# Mutating a nanobody against Cas2

The target was CRISPR-associated endoribonuclease Cas2: MYLIVVYDVDVSRVNSVRKTLRQFLNWIQNSVFEGELAESDFLELKDRLKKITKGEDSIIFFKFKAKYSFEKIIVGKDKSPVDNLI

The starting nanobody, numbered sequentially rather than by an antibody scheme, was: QVQLVESGGGLVQAGDSLRLSCAASGRTFSIQVMAWFRQAPGKEREFVAAIIWSVGLAYYADSVRGRFTISKDNAKNTVNLRMNSLKSEDTAIYYCAARASSTVTYIPDPSSYDYWGQGTQVTVSS

Co-folded model of the target and the binder:
Amino acid sequence: MYLIVVYDVDVSRVNSVRKTLRQFLNWIQNSVFEGELAESDFLELKDRLKKITKGEDSIIFFKFKAKYSFEKIIVGKDKSPVDNLI
Amino acid sequence: QVQLVESGGGLVQAGDSLRLSCAASGRTFSIQVMAWFRQAPGKEREFVAAIIWSVGLAYYADSVRGRFTISKDNAKNTVNLRMNSLKSEDTAIYYCAARASSTVTYIPDPSSYDYWGQGTQVTVSS
């Protein structure tokens, strides 16, 4: 399957979340990772992220049957706070 | 509660362009994804395009890639579908859909979407 993962995680945990995501997926922009995963790897990724996050954190997975075209849209500068980005 | 209203459908000739709009109202701050689906007579509802609201990433079905463009207007809570180089195969009722749930969305699957518009007819004659 192809995934887009969007996260909004407290600063104290964000480096652990990014490190975990980099083991499975590719960074494409601030708070966004993408890539193809088998179902078993997706389930493992979810389990690992659950162990290092808390209830106030947000991680959302957008699943696709296969990789499709997508378009990056830049809204402001990359340094803008992304506190409400999923 | 989110309400979706489509507009812009109509009768056009093959090769023409058309622009659909979907206006969202209500508790729109919770929207994560907005998408277009379509359904031709006797067929299942099929995915056309989606936009991930928070980051503006667009995603297309293979049958429309390169011809259709999805875009959003945050100020109006509106999603647009610009349809170029229309074909008779594009004839369908086009539905706007929205997802507001929190953890996992399978983008091409109609069952992943919480809210639906009434639909707008697009007819492409040869």
């Amino acid at each position: 399957m192809y995934l887009i993962v969007v996260y909004d995680v407290d600063v104290s945990r964000v480096n652990s979340v990014r490190k975990t995501l980099r083991q499975f997926l590719n960074w494409i922009q601030n708070s966004v990772f993408e890539g193809e995963l088998a179902e078993s790897d997706f389930l493992e990724l979810k389990d690992r992220l659950k162990k290092i996050t808390k209830g106030e954190d947000s991680i959302i997975f957008f699943k696709f049957k296969a990789k499709y075209s997508f378009e990056k849209i830049i809204v402001g500068k990359d340094k803008s706070p992304v506190d409400n980005l999923i | 509660q989110v309400q979706l209203v489509e507009s812009g459908g109509g009768l056009v000739q093959a090769g023409d362009s058309l622009r659909l709009s979907c206006a969202a109202s209500g508790r729109t701050f919770s929207i994560q994804v907005m998408a277009w689906f379509r359904q031709a007579p006797g067929k299942e509802r099929e995915f056309v395009a989606a936009i991930i609201w928070s980051v503006g990433l667009a995603y297309y079905a293979d049958s429309v890639r390169g011809r259709f463009t999805i875009s959003k207007d945050n100020a109006k809570n509106t999603v647009n579908l610009r349809m170029n180089s229309l074909k008779s195969e594009d004839t369908a009722i086009y539905y706007c859909a929205a997802r507001a749930s929190s953890t996992v969305t399978y983008i091409p699957d109609p069952s992943s979407y919480d809210y639906w518009g009434q639909g707008t007819q697009v007819t492409v004659s040869s």

All structures and binding changes were predicted and scored by a model, not measured at the bench.

## 1. V55I/Y59R

The first design changed two CDR2 residues of the starting nanobody, which served as the template. V55 lay against target V6 and V32, and Y59 against target F64 and Y68.

The design was predicted to bind worse and was dropped. The model could not place it reliably, leaving no new contacts to inspect. A charged arginine may have suited the aromatic surroundings less well than tyrosine, but the effects of the two mutations could not be separated.

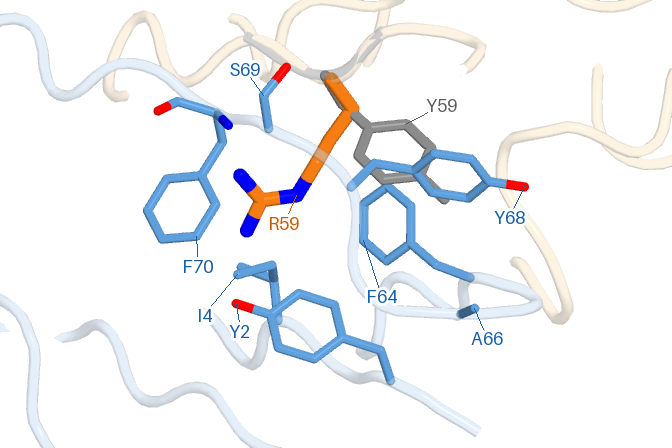
Y59R laid onto the template's pose near target F64, Y68 and F70, with the old side chain gray, the new one orange and target residues blue. In every panel, a dashed line is a polar contact in that particular model; the discussion ignores those that don't recur across predictions.

## 2. V104W

In CDR3, V104W put the largest aromatic side chain where valine had nestled against target F42, F61 and K63.

By the score, this design was inferior, and the template stayed unchanged. No trustworthy binding mode emerged. The space between the target's helix at F42 and its strand at F61 may have been too tight for tryptophan.

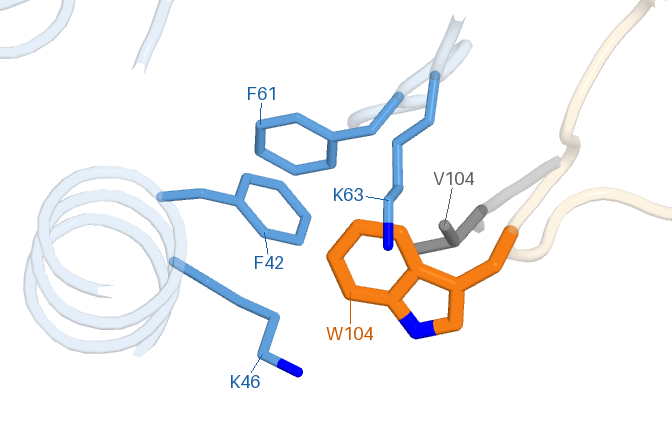
V104W beside target F42, K46, F61 and K63.

## 3. L57K/Y59T

L57K/Y59T made two CDR2 side chains more polar. L57 had rested on target F70 and K72, and Y59 on target F64 and Y68.

The model judged the design less likely to bind, so neither mutation was kept. Its position on the target was uncertain. Lysine might have been repelled by target K72, and threonine was probably too short to replace an aromatic ring, though either change could have been responsible.

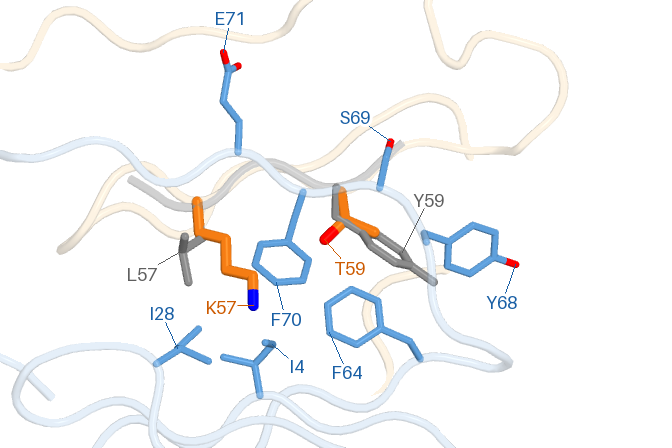
L57K/Y59T laid onto the template's pose near target I4, F64, Y68 and F70.

## 4. I107V

I107V trimmed one carbon from a CDR3 side chain. Isoleucine had touched target F62 and F64, while its backbone hydrogen-bonded to that of target K63.

This design was predicted to bind better and became the template. Valine kept the same partners and the backbone bond, although nanobody T105 lost its contact with target F62. The smaller hydrophobic group may have fitted more comfortably between the rings, but the contacts did not explain the gain.

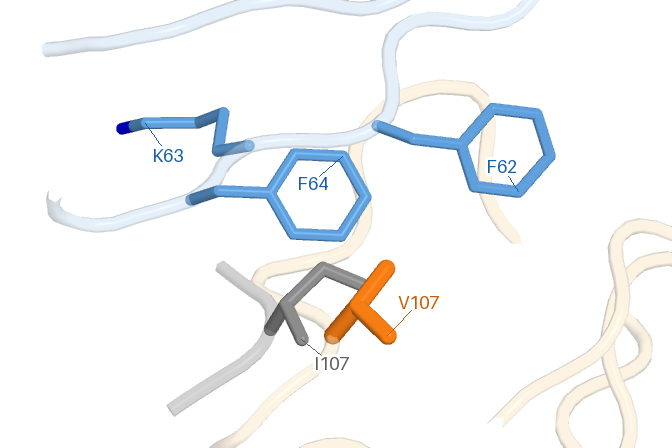
I107V beside target F62, K63 and F64.

## 5. V55I/T105I

V55I/T105I introduced isoleucine into both CDR2 and CDR3. V55 had contacted target V6 and V32. T105 had formed backbone hydrogen bonds with target F61 and K63, without packing against F62 between them.

The result was far superior by the score, and both mutations entered the template. I55 met the same residues as valine had. I105 preserved the backbone bonds and added contact with target F62. Exchanging a hydroxyl for more hydrocarbon plausibly helped cover that ring, while the beta-branched shape (a fork next to the backbone) still suited strand pairing. Neither mutation was tested alone, however, so the gain belonged to the pair.

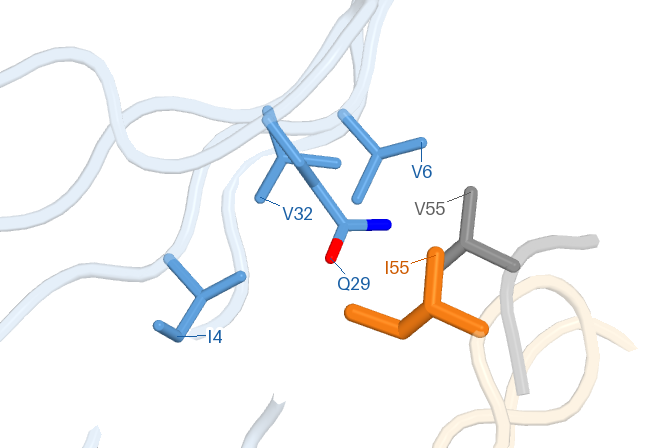
V55I beside target I4, V6, Q29 and V32.

## 6. S102D/I105A

S102D/I105A added a negative charge to CDR3 and cut a nearby side chain down to a methyl group. S102 had only grazed target I60, whereas I105 had leaned on target F62 and paired with the backbone of F61 and K63.

Predicted binding was much worse, and the design was discarded. D102 brushed target I59 and I60. A105 retained the backbone bonds but no longer reached target F62. That lost packing was a likely cause, although the aspartate could also have contributed.

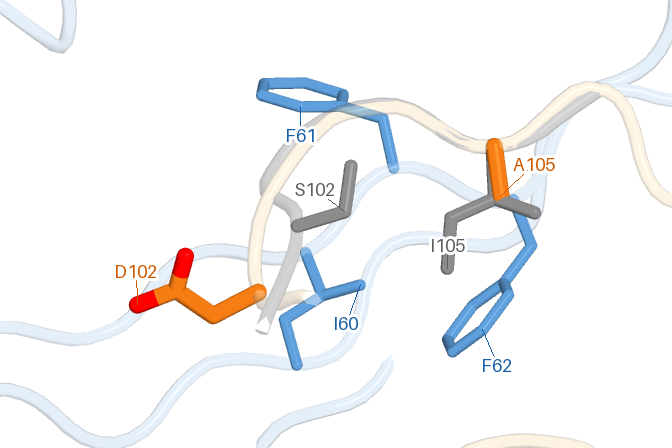
S102D/I105A beside target I60, F61 and F62.

## 7. Y106D

Y106D replaced a large CDR3 aromatic with a short acidic residue. The tyrosine had stretched along target K63, F64 and K65.

By the model, this design was more likely to bind, and it became the template. D106 itself made only a glancing contact with target K63. Elsewhere, nanobody Y59 gained a hydrogen bond to the backbone of target K65, and framework residue D62 gained one to target Y68. The negative charge may have complemented the nearby lysines, or removing the ring may have let other parts of the nanobody settle closer.

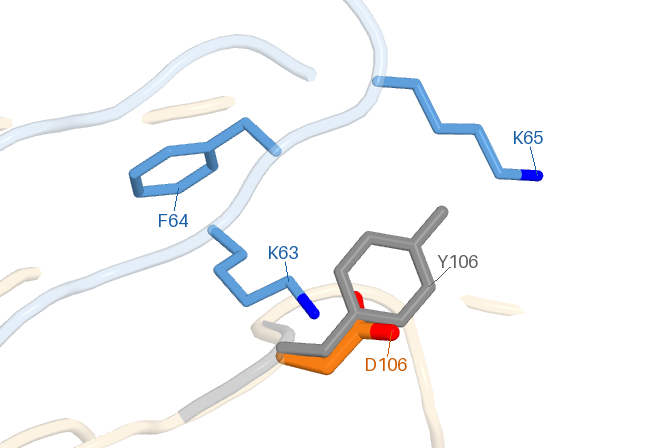
Y106D beside target K63, F64 and K65.

## 8. L57E

L57E placed a negative charge in CDR2. In the current template, the leucine sat among target I4, F70 and I73.

The design proved far inferior by the score, so leucine stayed. The model found no dependable arrangement for the complex. Burying a carboxylate among these nonpolar side chains would probably have stripped it of water without offering a polar partner in return.

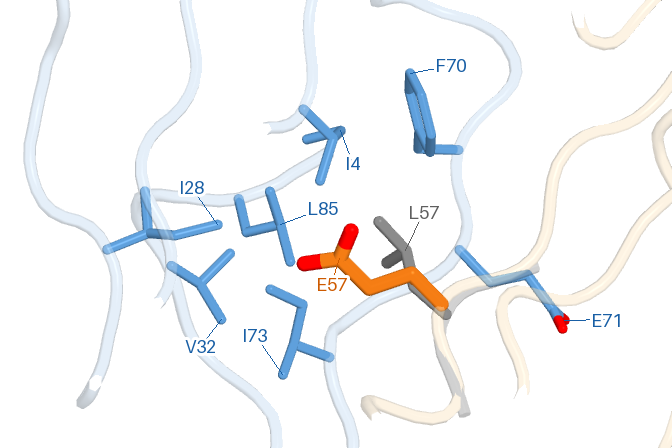
L57E laid onto the template's pose near target I4, F70 and I73.

## 9. I105W

I105W enlarged the CDR3 residue that covered target F62 and shared backbone hydrogen bonds with target F61 and K63.

The model rated this design much less likely to bind, and it was set aside. Its placement was too uncertain to reveal contacts. Tryptophan offered ample hydrophobic surface, but its rigid bulk may have kept the two backbones from pairing.

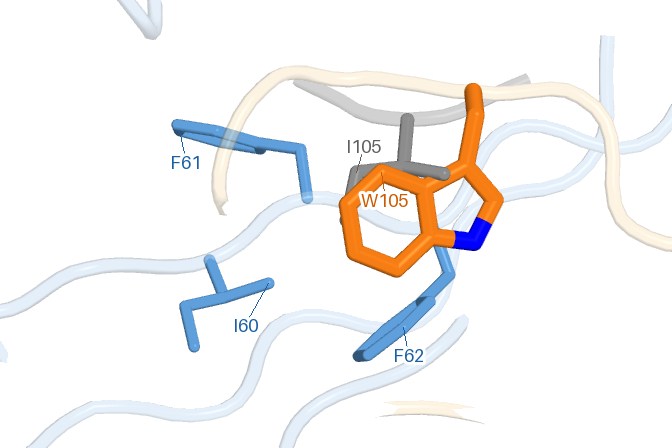
I105W beside target I60, F61 and F62.

## 10. Y59Q

Y59Q exchanged a CDR2 ring for a flexible amide. By now, Y59 contacted target F64, S69 and F70 and hydrogen-bonded to the backbone of target K65 and A66.

The design was predicted to bind worse and was not adopted. Q59 touched target F64, Y68 and F70 but lacked tyrosine's hydrogen bonds. Nanobody I52 also lost its packing with target F64, nanobody A58 its packing with target E71, and nanobody Y60 its backbone bond to target S69. Tyrosine's reach and rigidity may therefore have helped hold its neighbors in place.

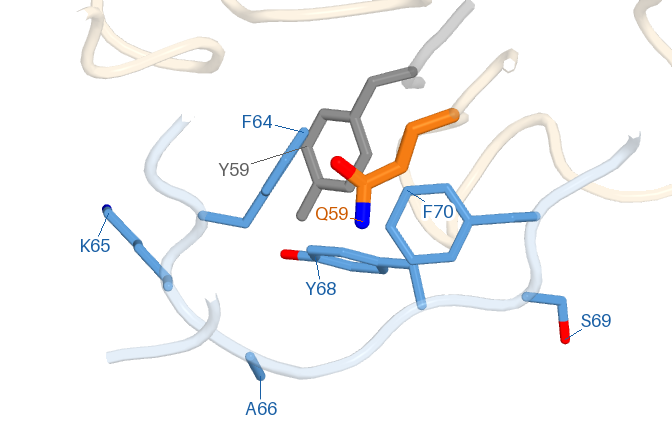
Y59Q beside target F64, K65, A66, Y68 and F70.

## 11. Y59H

Y59H put a smaller aromatic ring at the same position, where tyrosine had spanned target F64, S69 and F70 and bonded to the backbone of K65 and A66.

This design scored as inferior to the template, and tyrosine was retained. H59 kept only the contact with target F64. Nanobody I52 parted from that ring, and nanobody A58 and Y60 lost their backbone bonds to target E71 and S69, respectively. Aromatic character alone seemed insufficient, perhaps because histidine could not reach the target backbone as tyrosine's hydroxyl did.

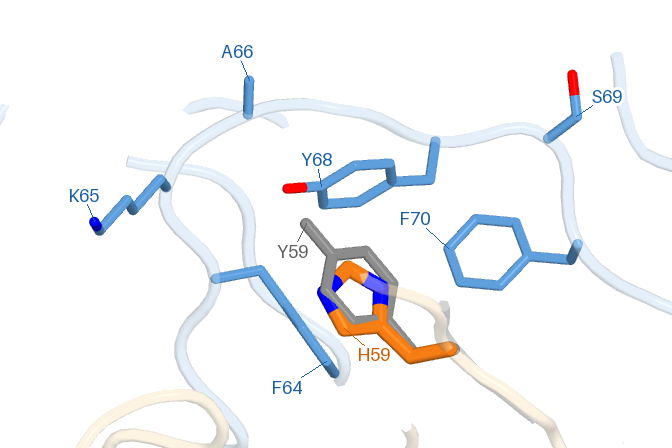
Y59H beside target F64, K65, A66, S69 and F70.

## 12. I105P

I105P introduced proline where isoleucine had rested on target F62 and paired with the backbone of target F61 and K63.

Binding was predicted to be far worse, and the template stood. No reliable complex was obtained. Proline has no backbone NH to donate and restricts the chain's shape, so it probably disrupted the pairing of CDR3 with the target strand.

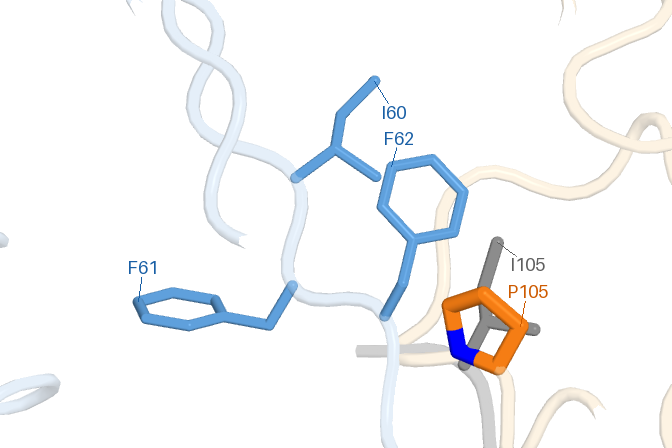
I105P beside target I60, F61 and F62.

## 13. V107T

V107T swapped a methyl group for a hydroxyl with little change in size. The valine had sat against target F62 and F64, with a backbone bond to target K63.

By the model, the design was much less likely to bind, so valine remained. The nanobody adopted a different pose, in which T107 hydrogen-bonded to the backbone of target F61 through its main chain and side chain. Contact with the phenylalanines was gone at this position, suggesting that the original site needed a nonpolar group as well as a suitable shape.

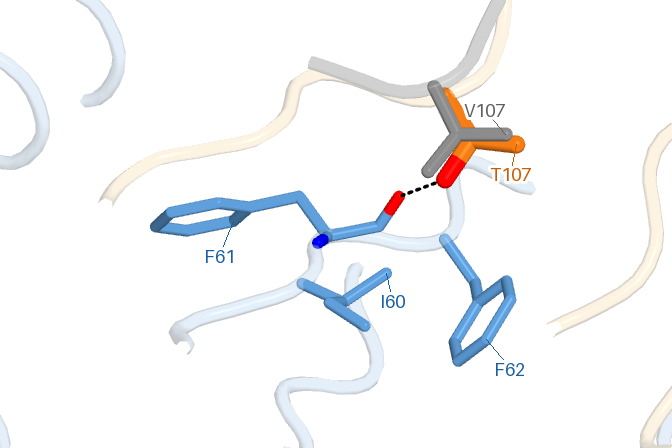
V107T near target I60, F61 and F62, with the template laid onto the new pose.

## 14. I105L

I105L moved a side-chain branch without changing size. The isoleucine had contacted target F62 while hydrogen-bonding through its backbone to target F61 and K63.

The design was inferior by the score and was not carried forward. Leucine preserved all of those interactions, so the contacts did not account for the decline. Isoleucine's beta branch may have favored an extended backbone or a closer fit to the ring.

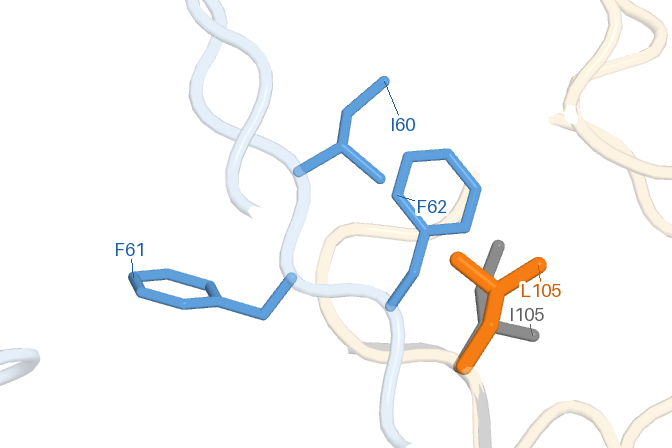
I105L beside target I60, F61 and F62.

## 15. I52T/Y59N

I52T/Y59N made two CDR2 residues smaller and more polar. I52 had touched target I4, F62 and F64. Y59 had met target F64, S69 and F70 and bonded to the backbone of K65 and A66.

This pair was predicted to bind much worse and was rejected. The model could not settle on a convincing pose. Both mutations probably reduced the nonpolar cover around target F64, but their separate shares were unknown.

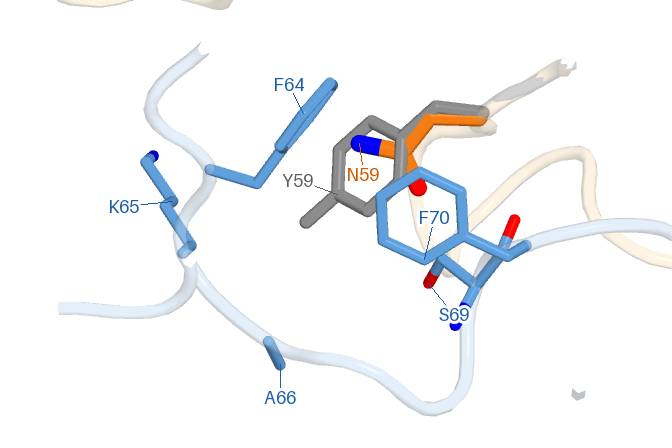
Y59N laid onto the template's pose near target F64, K65, A66, S69 and F70.

## 16. A58T

A58T enlarged a CDR2 alanine that had lain against target E71 and formed a backbone hydrogen bond with it.

By the score, the design was about level with the template, which was kept. T58 only skimmed target F70, E71 and K72, and the backbone bond was absent. The contacts left it unclear why this loss made so little difference.

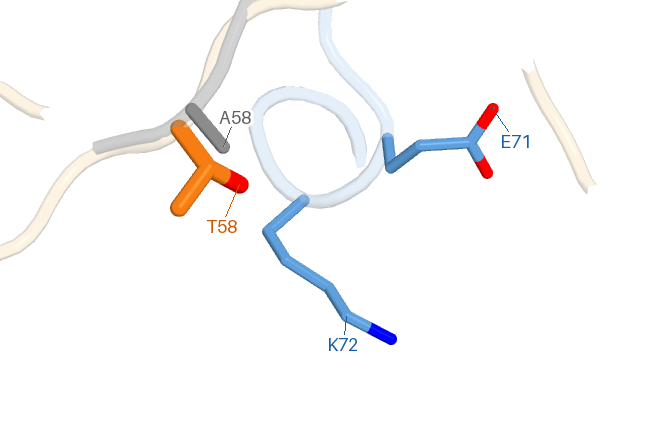
A58T beside target E71 and K72.

## The best design and what the predictions favor

Design 7, carrying V55I/T105I/Y106D/I107V, was the best overall and was predicted to bind far better than the starting nanobody. Its sequence was: QVQLVESGGGLVQAGDSLRLSCAASGRTFSIQVMAWFRQAPGKEREFVAAIIWSIGLAYYADSVRGRFTISKDNAKNTVNLRMNSLKSEDTAIYYCAARASSTVIDVPDPSSYDYWGQGTQVTVSS

In its confidently modelled interface, CDR3 ran along the target strand from F61 to F64. CDR2 covered an adjoining hydrophobic surface, and framework residues Y60, D62 and R65 met the target loop around Y68, S69 and E71.

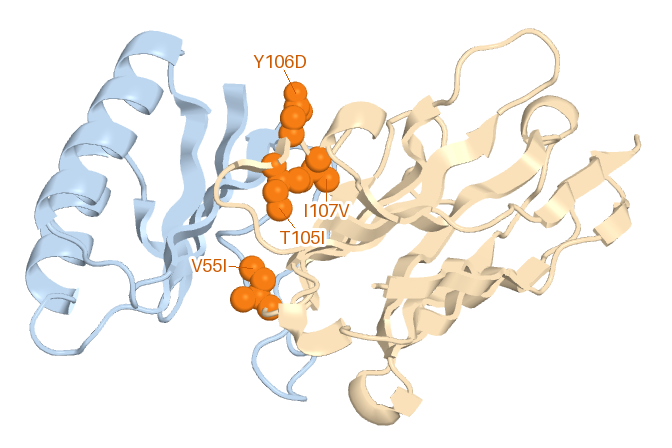
The final complex, with the target pale blue, the nanobody pale orange and the mutated side chains as orange spheres.

Against Cas2, the predictions favor a nanobody whose backbone at 103, 105 and 107 pairs with target F61 and K63, with compact, nonpolar, beta-branched side chains covering the nearby phenylalanines. Valine was preferred at 104 and 107, and isoleucine at 105. At 106, near the target's lysines, aspartate was favored over tyrosine despite making less contact.

In CDR2, they favor aliphatic residues at 52, 55 and 57 for the surface formed by target I4, V32, F62, F64, F70 and I73. Position 59 was best served by tyrosine, which combined ring packing with hydrogen bonds to the target backbone, while 58 tolerated threonine.

The predictions argue against tryptophan at nanobody positions 104 and 105, proline or leucine at 105, a negative charge at 57 and a hydroxyl at 107. On the weaker evidence of paired mutations, they also discourage shrinking the hydrophobic side chains at 52 and 105.